Researcher: The target is an isochorismatase family protein from Veillonella; its sequence, possibly one domain of the whole, is: MNKKGNIMAQALIVIDIQEGLVKENPYNAKNFISNTKAIIQHFRDQNIEVIFIRHSEDEGLLATGSDNWQVYHELKPQENEKIWRNRFAQLKTTNEMLSIN
The starting binder, a 65-residue minibinder, is: MKEFEVKVLANKFSDDKYGGIPILFKSDDEDISLEEVIEKVLKKYYKFVKENPDGPETFDIYISD

Predicted complex (target, then binder):
Amino acid sequence: MNKKGNIMAQALIVIDIQEGLVKENPYNAKNFISNTKAIIQHFRDQNIEVIFIRHSEDEGLLATGSDNWQVYHELKPQENEKIWRNRFAQLKTTNEMLSIN
Amino acid sequence: MKEFEVKVLANKFSDDKYGGIPILFKSDDEDISLEEVIEKVLKKYYKFVKENPDGPETFDIYISD
């Protein structure tokens, strides 16, 4: 944390920016990816944690282990950066969301 | 009171002019971990997305436990 103020911790959460999803959503993809890379680099430069969330499926476009399932390569996730499974909702595959009590 | 600033980047908002959604999370739990904060933030974020399929009119989201 670079500030002594009221903020106790910061994190950057990068959600579901994966090879298959980038390919399927070409609209503004170049600008979006460029901005995302710059933001990630800024947080890395400030020693603020960057965490990737990755949607995983049993089969289909984002099948676990497939090339499309990987975090988008230009984001260059580092070995010390966490990659967590998206456990909350599947924004891409259905309109159904996990019910959270 | 602990205060956390979490920025969420998601492909769904590729045209967003802020490069992501800043979320301010506040908690009275002095022992709350960053991992627990992130889990709560993501839960609220996905609920928000479900309820607002066209996206937010503004990008300022404030959450407390």
No measured affinities support what follows; the structures and the binding outcomes are all computed predictions.

Researcher: The first variant carries N to H at position 11 and L to F at position 42. In the binder's loop after strand 1, N11 only grazes the target, around I15, D16, I17, L21 and F32. On helix 1, L42 rests against the target's I15, I53 and F88. Does this variant gain or lose affinity compared with the current lead, the starting design?

Modeller: It is predicted to lose a great deal of affinity, so the starting design remains the current lead. The model gives no dependable placement for H11 or F42, so their new contacts can't be read. One possible reason is that the larger, rigid F42 ring fits poorly where leucine sat, but the two substitutions came together.

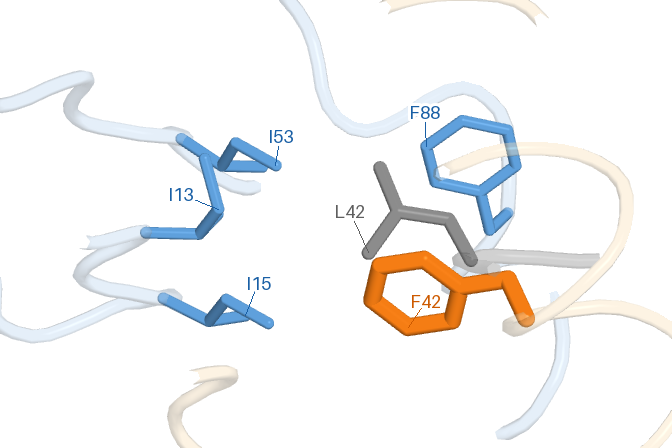
The L to F substitution at position 42, old side chain gray and new one orange, near the target's I13, I15, I53 and F88 in blue. Throughout, dashed lines are the polar contacts of just the one model drawn; the text follows the consensus of the predictions, so the two can differ.

Researcher: Next, L to F at position 9 with L to M at position 42. L9, on strand 1, pairs backbone to backbone with the target's I13 and I15, and its side chain meets V14, T36 and I39. L42 is as before. Do these improve complementarity at the interface?

Modeller: No, predicted binding is about unchanged, and the starting design stays in the lead. F9 keeps the strand pairing and touches F32, T36 and I39 of the target, while M42 adds I13 to leucine's old contacts. The binder shifts a little. Both sites stay hydrophobic, which probably explains the even result.

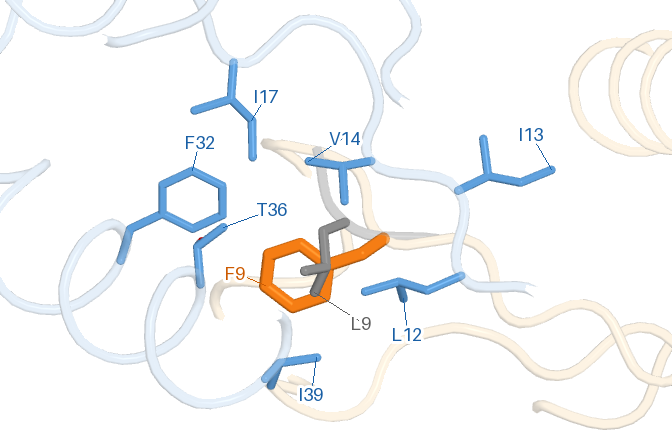
The L to F substitution at position 9, near the target's F32, T36 and I39.

Researcher: How would binding shift if the binder took on K to Y at position 2 and K to L at position 7? Both lie on strand 1. K2 has no steady contact with the target, whereas K7 pairs through its backbone with the target's A11 and I13 and lies over L12 and F43.

Modeller: It would probably not shift, so the current lead is kept. L7 repeats every contact K7 made, and Y2 merely brushes the target's N6. Elsewhere, E5 loses a hydrogen bond to Q10, while N11 and I38 pick up F32 and I51. Those small losses and gains may cancel.

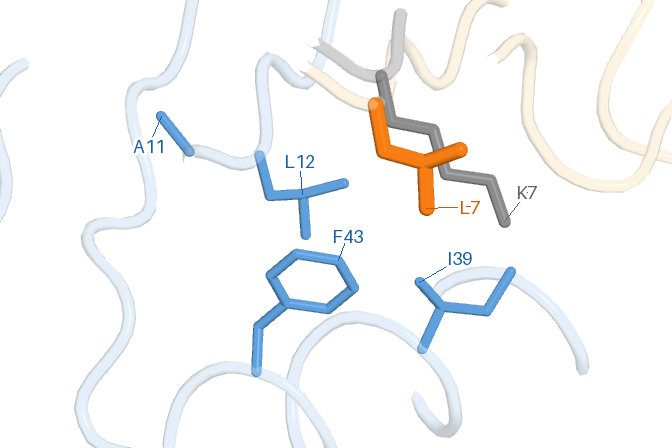
The K to L substitution at position 7, near the target's A11, L12 and F43.

Researcher: Now N to F at position 11 and L to W at position 34. N11 still grazes the target, and L34, on helix 1, leans on the target's A11. True or false: this variant binds less tightly than the current lead?

Modeller: False; predicted binding is roughly equal, and the starting design still leads. F11 now rests on F32, and W34 spreads over A9, Q10 and A11 of the target. The added contact area brings no predicted benefit, perhaps because the whole binder shifts to accommodate it.

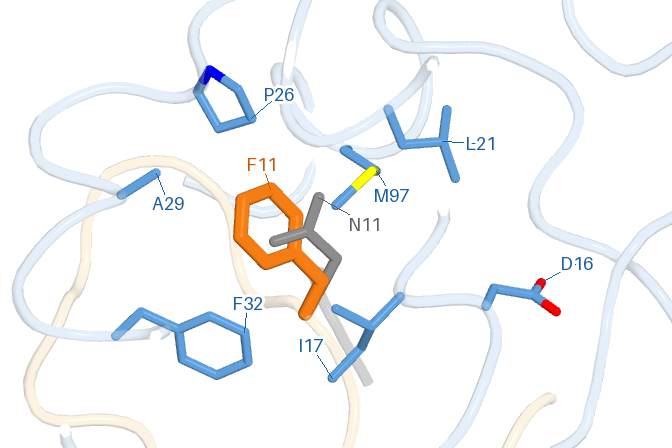
The N to F substitution at position 11, near the target's I17, L21 and F32.

Researcher: The next variant has L to V at position 9 and Y to F at position 18. L9 has the pairing and side-chain contacts already described; Y18, in a loop, just brushes the target's I39. Is affinity gained or lost?

Modeller: It is predicted to gain affinity, and this variant becomes the current lead. V9 keeps the pairing with I13 and I15 and touches F32, T36 and I39. F18 now reaches F32 and N35. Losing tyrosine's hydroxyl may suit a spot beside F32, though the gain can't be assigned to either substitution alone.

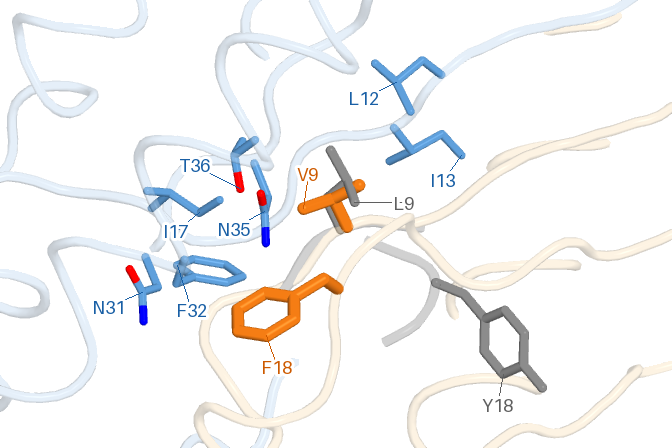
The L to V substitution at position 9 and Y to F at position 18, near the target's F32, N35 and T36.

Researcher: On that lead, four substitutions: K to L at position 7, L to R at position 24, E to D at position 35 and E to K at position 39. K7 lies over the target's L12 and F43, L24 on strand 2 grazes I7, and on helix 1 E35 touches W84 while E39 lightly meets R87 and F88. Does the set improve complementarity?

Modeller: Yes, predicted binding improves, and this is the new current lead. L7 holds the same contacts as lysine did. R24 touches nothing steadily. D35 forms a salt bridge with the target's K82 and stays on W84, despite having E49's like charge nearby. K39 lies against W84 and F88. Removing an acid and adding a base at position 39 may help beside an acidic residue like E49, but the four can't be separated.

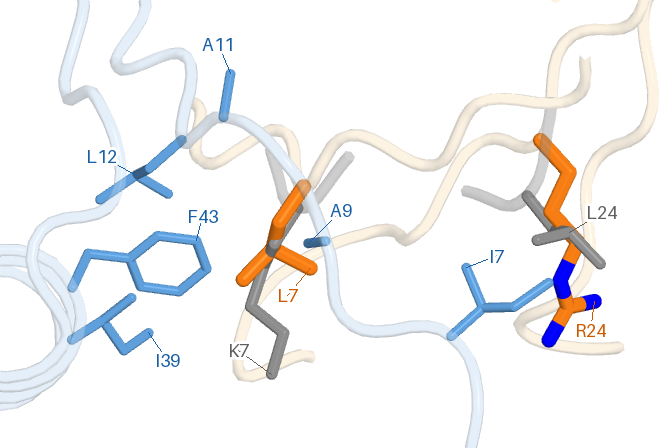
The K to L substitution at position 7 and L to R at position 24, near the target's I7, L12 and F43.

Researcher: How would binding shift with E to I at position 5, V to I at position 8, A to F at position 10 and S to R at position 14? E5 touches the target's A9 and pairs with Q10; V8 contacts I13 and I15; A10 meets I15; and S14, in the loop, grazes N28 and N101.

Modeller: It would likely weaken, so the current lead is kept. I5 takes over the partners L7 had, namely A11, I13, L12 and F43, which suggests that the strand has slipped along the target. I8 keeps only I15, and F10 and R14 make no steady contact. Extra greasy bulk on the strand may favor this slipped pairing.

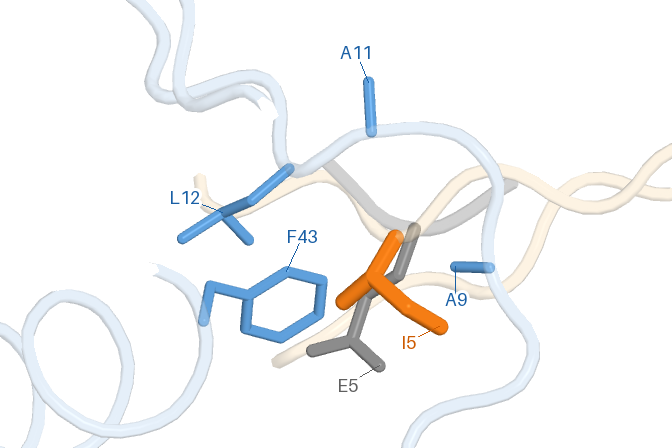
The E to I substitution at position 5, with the old binder laid onto the new pose, near the target's A9, A11, L12 and F43.

Researcher: Next, K to Y at position 12 and L to N at position 34. K12, in the loop, touches the target's I100, and L34 now leans on Q10. True or false: this variant binds less tightly than the current lead?

Modeller: False; predicted binding is about equal, and the lead stays put. Y12 loses its steady contact, while N34 hydrogen-bonds to the target's E49. A polar side chain can plausibly replace leucine here because its neighbors, Q10 and E49, are polar too.

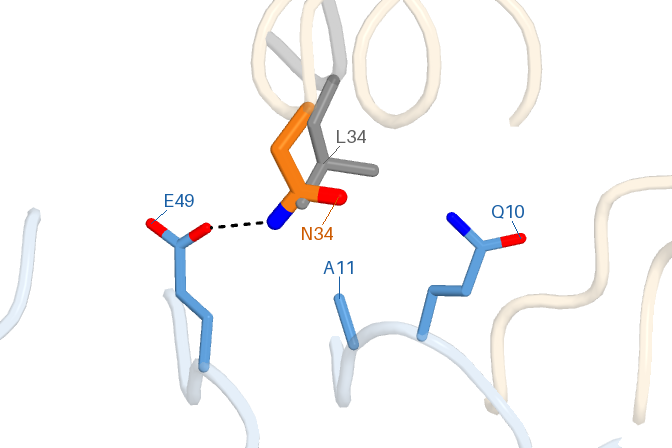
The L to N substitution at position 34, near the target's Q10 and E49.

Researcher: What about L to I at position 7 with N to T at position 11? L7 covers the target's L12 and F43 while pairing with A11 and I13; N11 lies against F32. Gain or loss?

Modeller: A predicted loss, so the current lead stands. Yet I7 keeps all of leucine's contacts and adds A9, and T11 still meets F32. The contacts don't explain the drop.

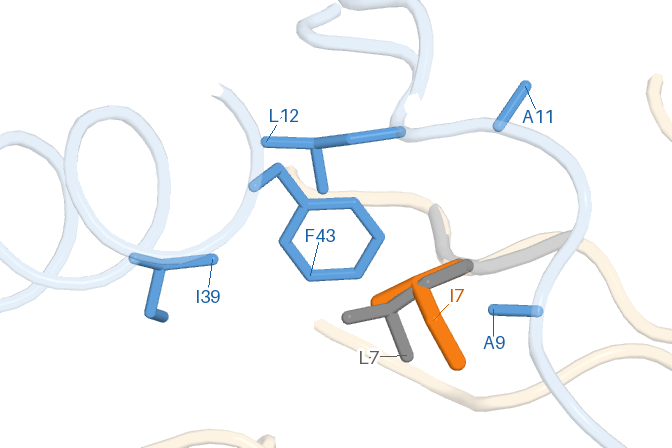
The L to I substitution at position 7, near the target's A9, L12 and F43.

Researcher: Then E to R at position 3 and Y to R at position 45. E3, early in strand 1, grazes the target's I7 and Q10; Y45, on helix 1, rests on I15. Do they improve complementarity?

Modeller: No, predicted binding worsens sharply, and the lead is unchanged. The binder settles in a different pose. R3 contacts I7 and pairs with Q10, and R45 forms a salt bridge with the target's D16 but gives up I15. Trading an aromatic ring for a charge beside isoleucine is a likely cost, though both substitutions may matter.

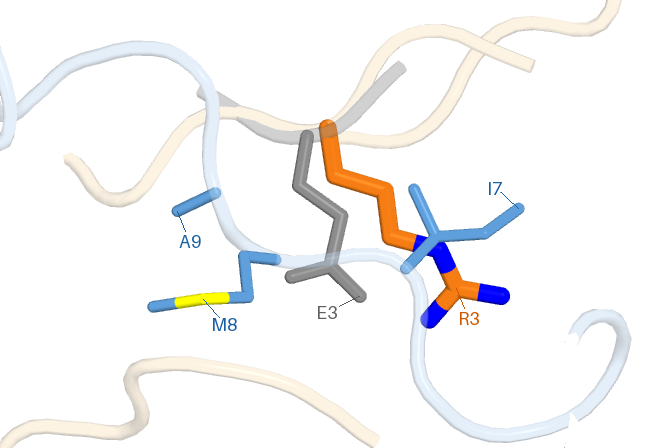
The E to R substitution at position 3, with the old binder laid onto the new pose, near the target's I7, M8 and A9.

Researcher: How would binding shift with S to L at position 14 and D to N at position 35? S14 grazes the target's N28 and N101. D35 has its salt bridge with K82, its contact with W84 and the nearby like charge of E49.

Modeller: It would likely weaken, and the current lead is retained. L14 finds no steady partner. N35 stays on W84 but, being neutral, can't keep the salt bridge with K82, which probably contributes to the loss.

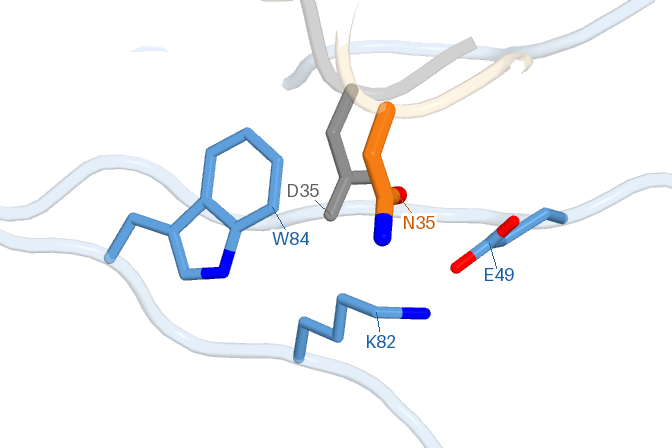
The D to N substitution at position 35, near the target's E49, K82 and W84.

Researcher: Now S to M at position 14 and L to V at position 42. S14 is as before, and L42 touches the target's I13, I15, I53 and F88. True or false: the variant binds less tightly?

Modeller: False; it is predicted to bind more tightly, and it becomes the current lead. M14 reaches V22, N25, N28, A29 and F32 of the target. V42 keeps only I53, but the pose shifts, V41 gains I13, and Y46 gains contact and a hydrogen bond with D16. The long, flexible methionine probably helps by covering that largely hydrophobic patch, though V42 came with it.

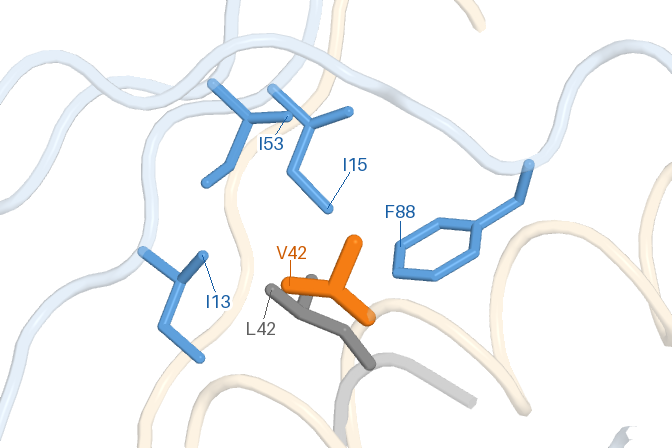
The L to V substitution at position 42, near the target's I13, I15, I53 and F88.

Researcher: On the new lead: V to I at position 6, L to K at position 7, K to E at position 44 and Y to K at position 46. V6 lies on the target's I13, L7 on L12 and F43, and K44 touches nothing steadily. Y46, on helix 1, meets I15, D16, I53 and N86, with hydrogen bonds to D16 and N86. Is affinity gained or lost?

Modeller: Much is predicted to be lost, so the lead holds. I6 and K7 keep their predecessors' contacts, and E44 touches L98. K46 forms a salt bridge with D16 and still meets N86, but no longer covers I15 and I53. Lost aromatic and hydrophobic cover at position 46 is a plausible cause, among four changes.

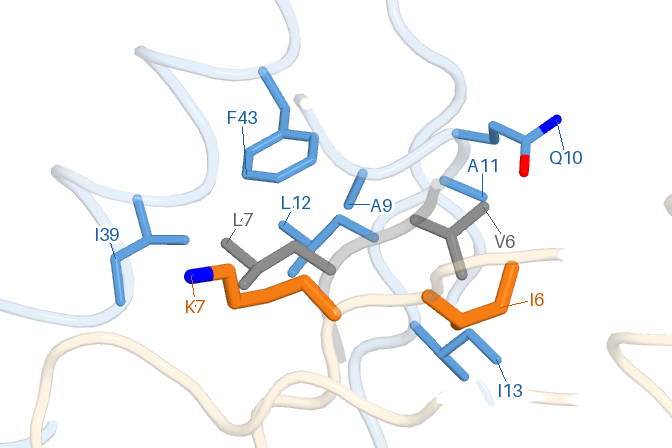
The L to K substitution at position 7 and V to I at position 6, near the target's L12, I13 and F43.

Researcher: Do V to F at position 8, V to W at position 9, D to S at position 15 and G to L at position 19 improve complementarity? V8 touches the target's I13 and I15; V9 pairs with them and meets L12, F32, T36 and I39; D15, in the loop, hydrogen-bonds to N25 and N28; G19 grazes I39.

Modeller: No, predicted binding worsens greatly, and the lead remains. F8 keeps its contacts. W9 stays paired and hydrogen-bonds to T36, but loses L12 and F32. S15 drops both asparagines, L19 finds no steady contact, and N11 loses its pairing with I15. Tryptophan's size may be what moves the binder.

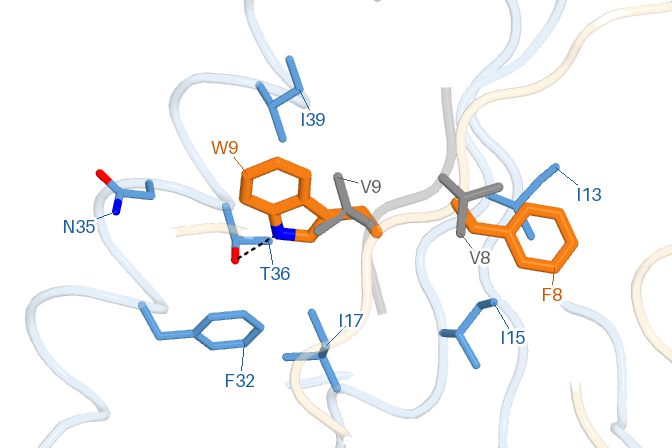
The V to W substitution at position 9 and V to F at position 8, near the target's I13, I15, F32 and T36.

Researcher: How would binding shift with V to A at position 9, G to A at position 19, K to A at position 44 and S to D at position 64? V9 and G19 have the contacts just given; K44 and S64 have no steady ones.

Modeller: It would likely weaken, leaving the lead in place. A9 keeps the backbone pairing but loses all four side-chain contacts. A19 gains N35 and I39, while A44 and D64 still touch nothing steadily. The small alanine at position 9 probably leaves the hydrophobic surface underfilled.

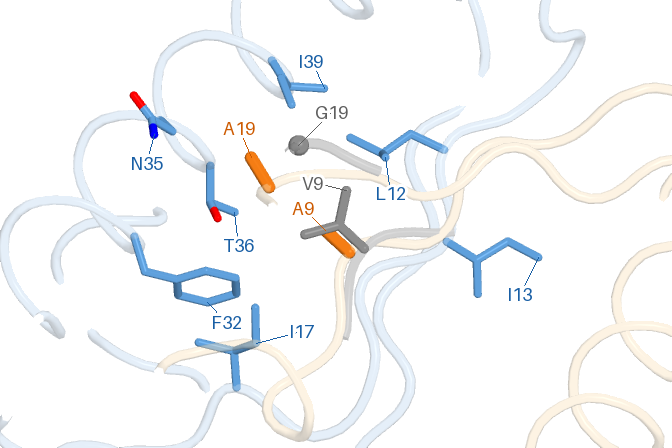
The V to A substitution at position 9 and G to A at position 19, near the target's L12, F32, T36 and I39.

Researcher: Next, A to Q at position 10 and D to F at position 65. A10, at the end of strand 1, grazes the target's I15, I17 and F32; D65, the last residue, touches nothing steadily. True or false: this variant binds less tightly?

Modeller: True, it is predicted to bind far less tightly, and the lead stays. Q10 still brushes I15 and F32, F65 has no steady contact, and the pose shifts. The contacts don't account for so large a drop.

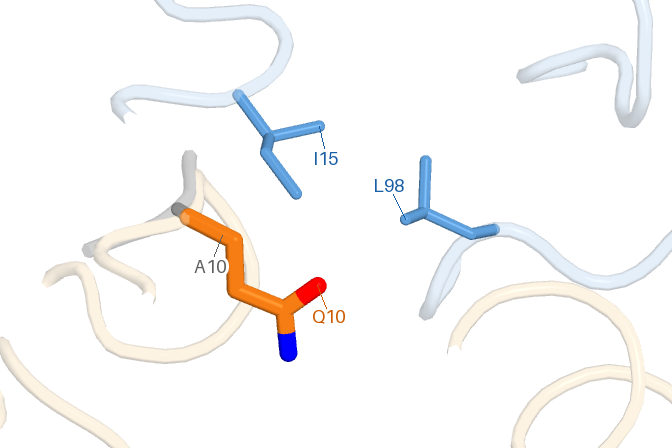
The A to Q substitution at position 10, near the target's I15 and L98.

Researcher: And E to K at position 3, L to Y at position 7, A to Q at position 10 and Y to D at position 46? E3 grazes the target's Q10; the other three have the contacts already described. Gain or loss?

Modeller: A large predicted loss, so the lead is kept. K3 has no steady contact. Y7 stays paired and on F43 but loses L12, and Q10 touches I15. D46 keeps only a hydrogen bond to N86. An acid near the target's D16, in place of a broad aromatic ring, is probably unfavorable, though the four changes can't be untangled.

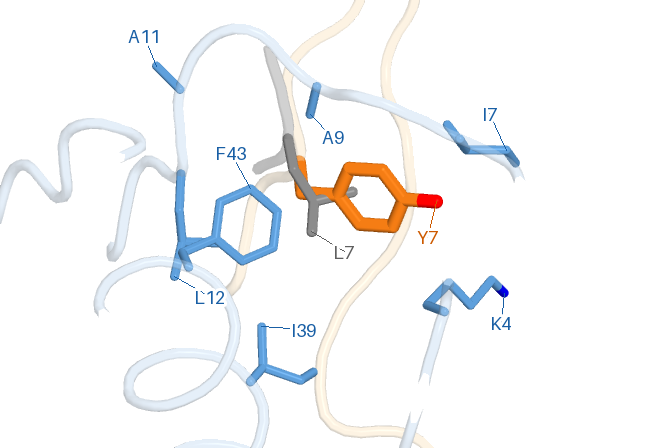
The L to Y substitution at position 7, near the target's L12 and F43.

Researcher: Which design finishes as the overall best?

Modeller: The variant that brought in M14 and V42, predicted to bind far better than the starting design. Its sequence is: MKEFEVLVVANKFMDDKFGGIPIRFKSDDEDISLDEVIKKVVKKYYKFVKENPDGPETFDIYISD

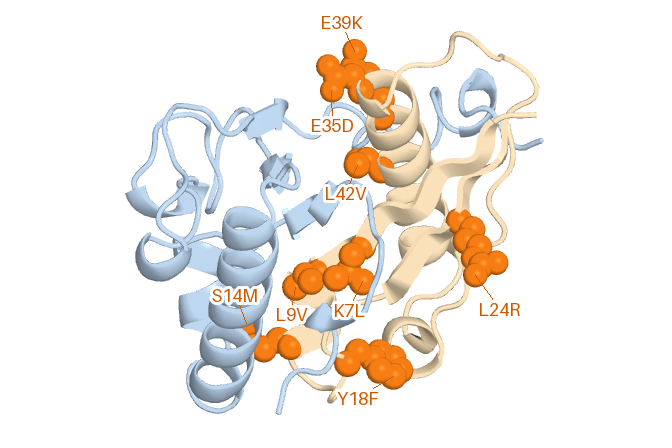
The whole final complex, target pale blue and binder pale orange, with the side chains that differ from the start as orange spheres.

Researcher: What, then, does this target want from a binder?

Modeller: The predictions favor a first strand that pairs with the target's strand from Q10 to I15 and stays in register. Position 9 wants a mid-sized hydrophobic residue: valine sits in the best design, phenylalanine is about as good as leucine, and the variants with alanine or tryptophan fall behind. Position 7 seems to prefer leucine over L12 and F43, since variants that replace it with isoleucine, lysine or tyrosine all do worse, although never in isolation. Position 10 is best left as alanine; glutamine appears in two much weaker variants and phenylalanine in another weaker one, for reasons the contacts don't show.

In the loop, methionine at position 14 covers the patch around V22, A29 and F32, which leucine and arginine fail to reach in their variants. D15 is worth keeping for its hydrogen bonds to N25 and N28.

On the helix, an acid at position 35 answers K82, and position 42 accepts aliphatic side chains, with phenylalanine a risk. Tyrosines at positions 45 and 46 cover I15, and Y46 also bonds with D16 and N86; swapping either for a charged residue accompanies a large predicted loss, even when a salt bridge with D16 forms. Position 34 is forgiving, as tryptophan and asparagine both come out even. Most of these substitutions were bundled, so each preference is a lean rather than a rule.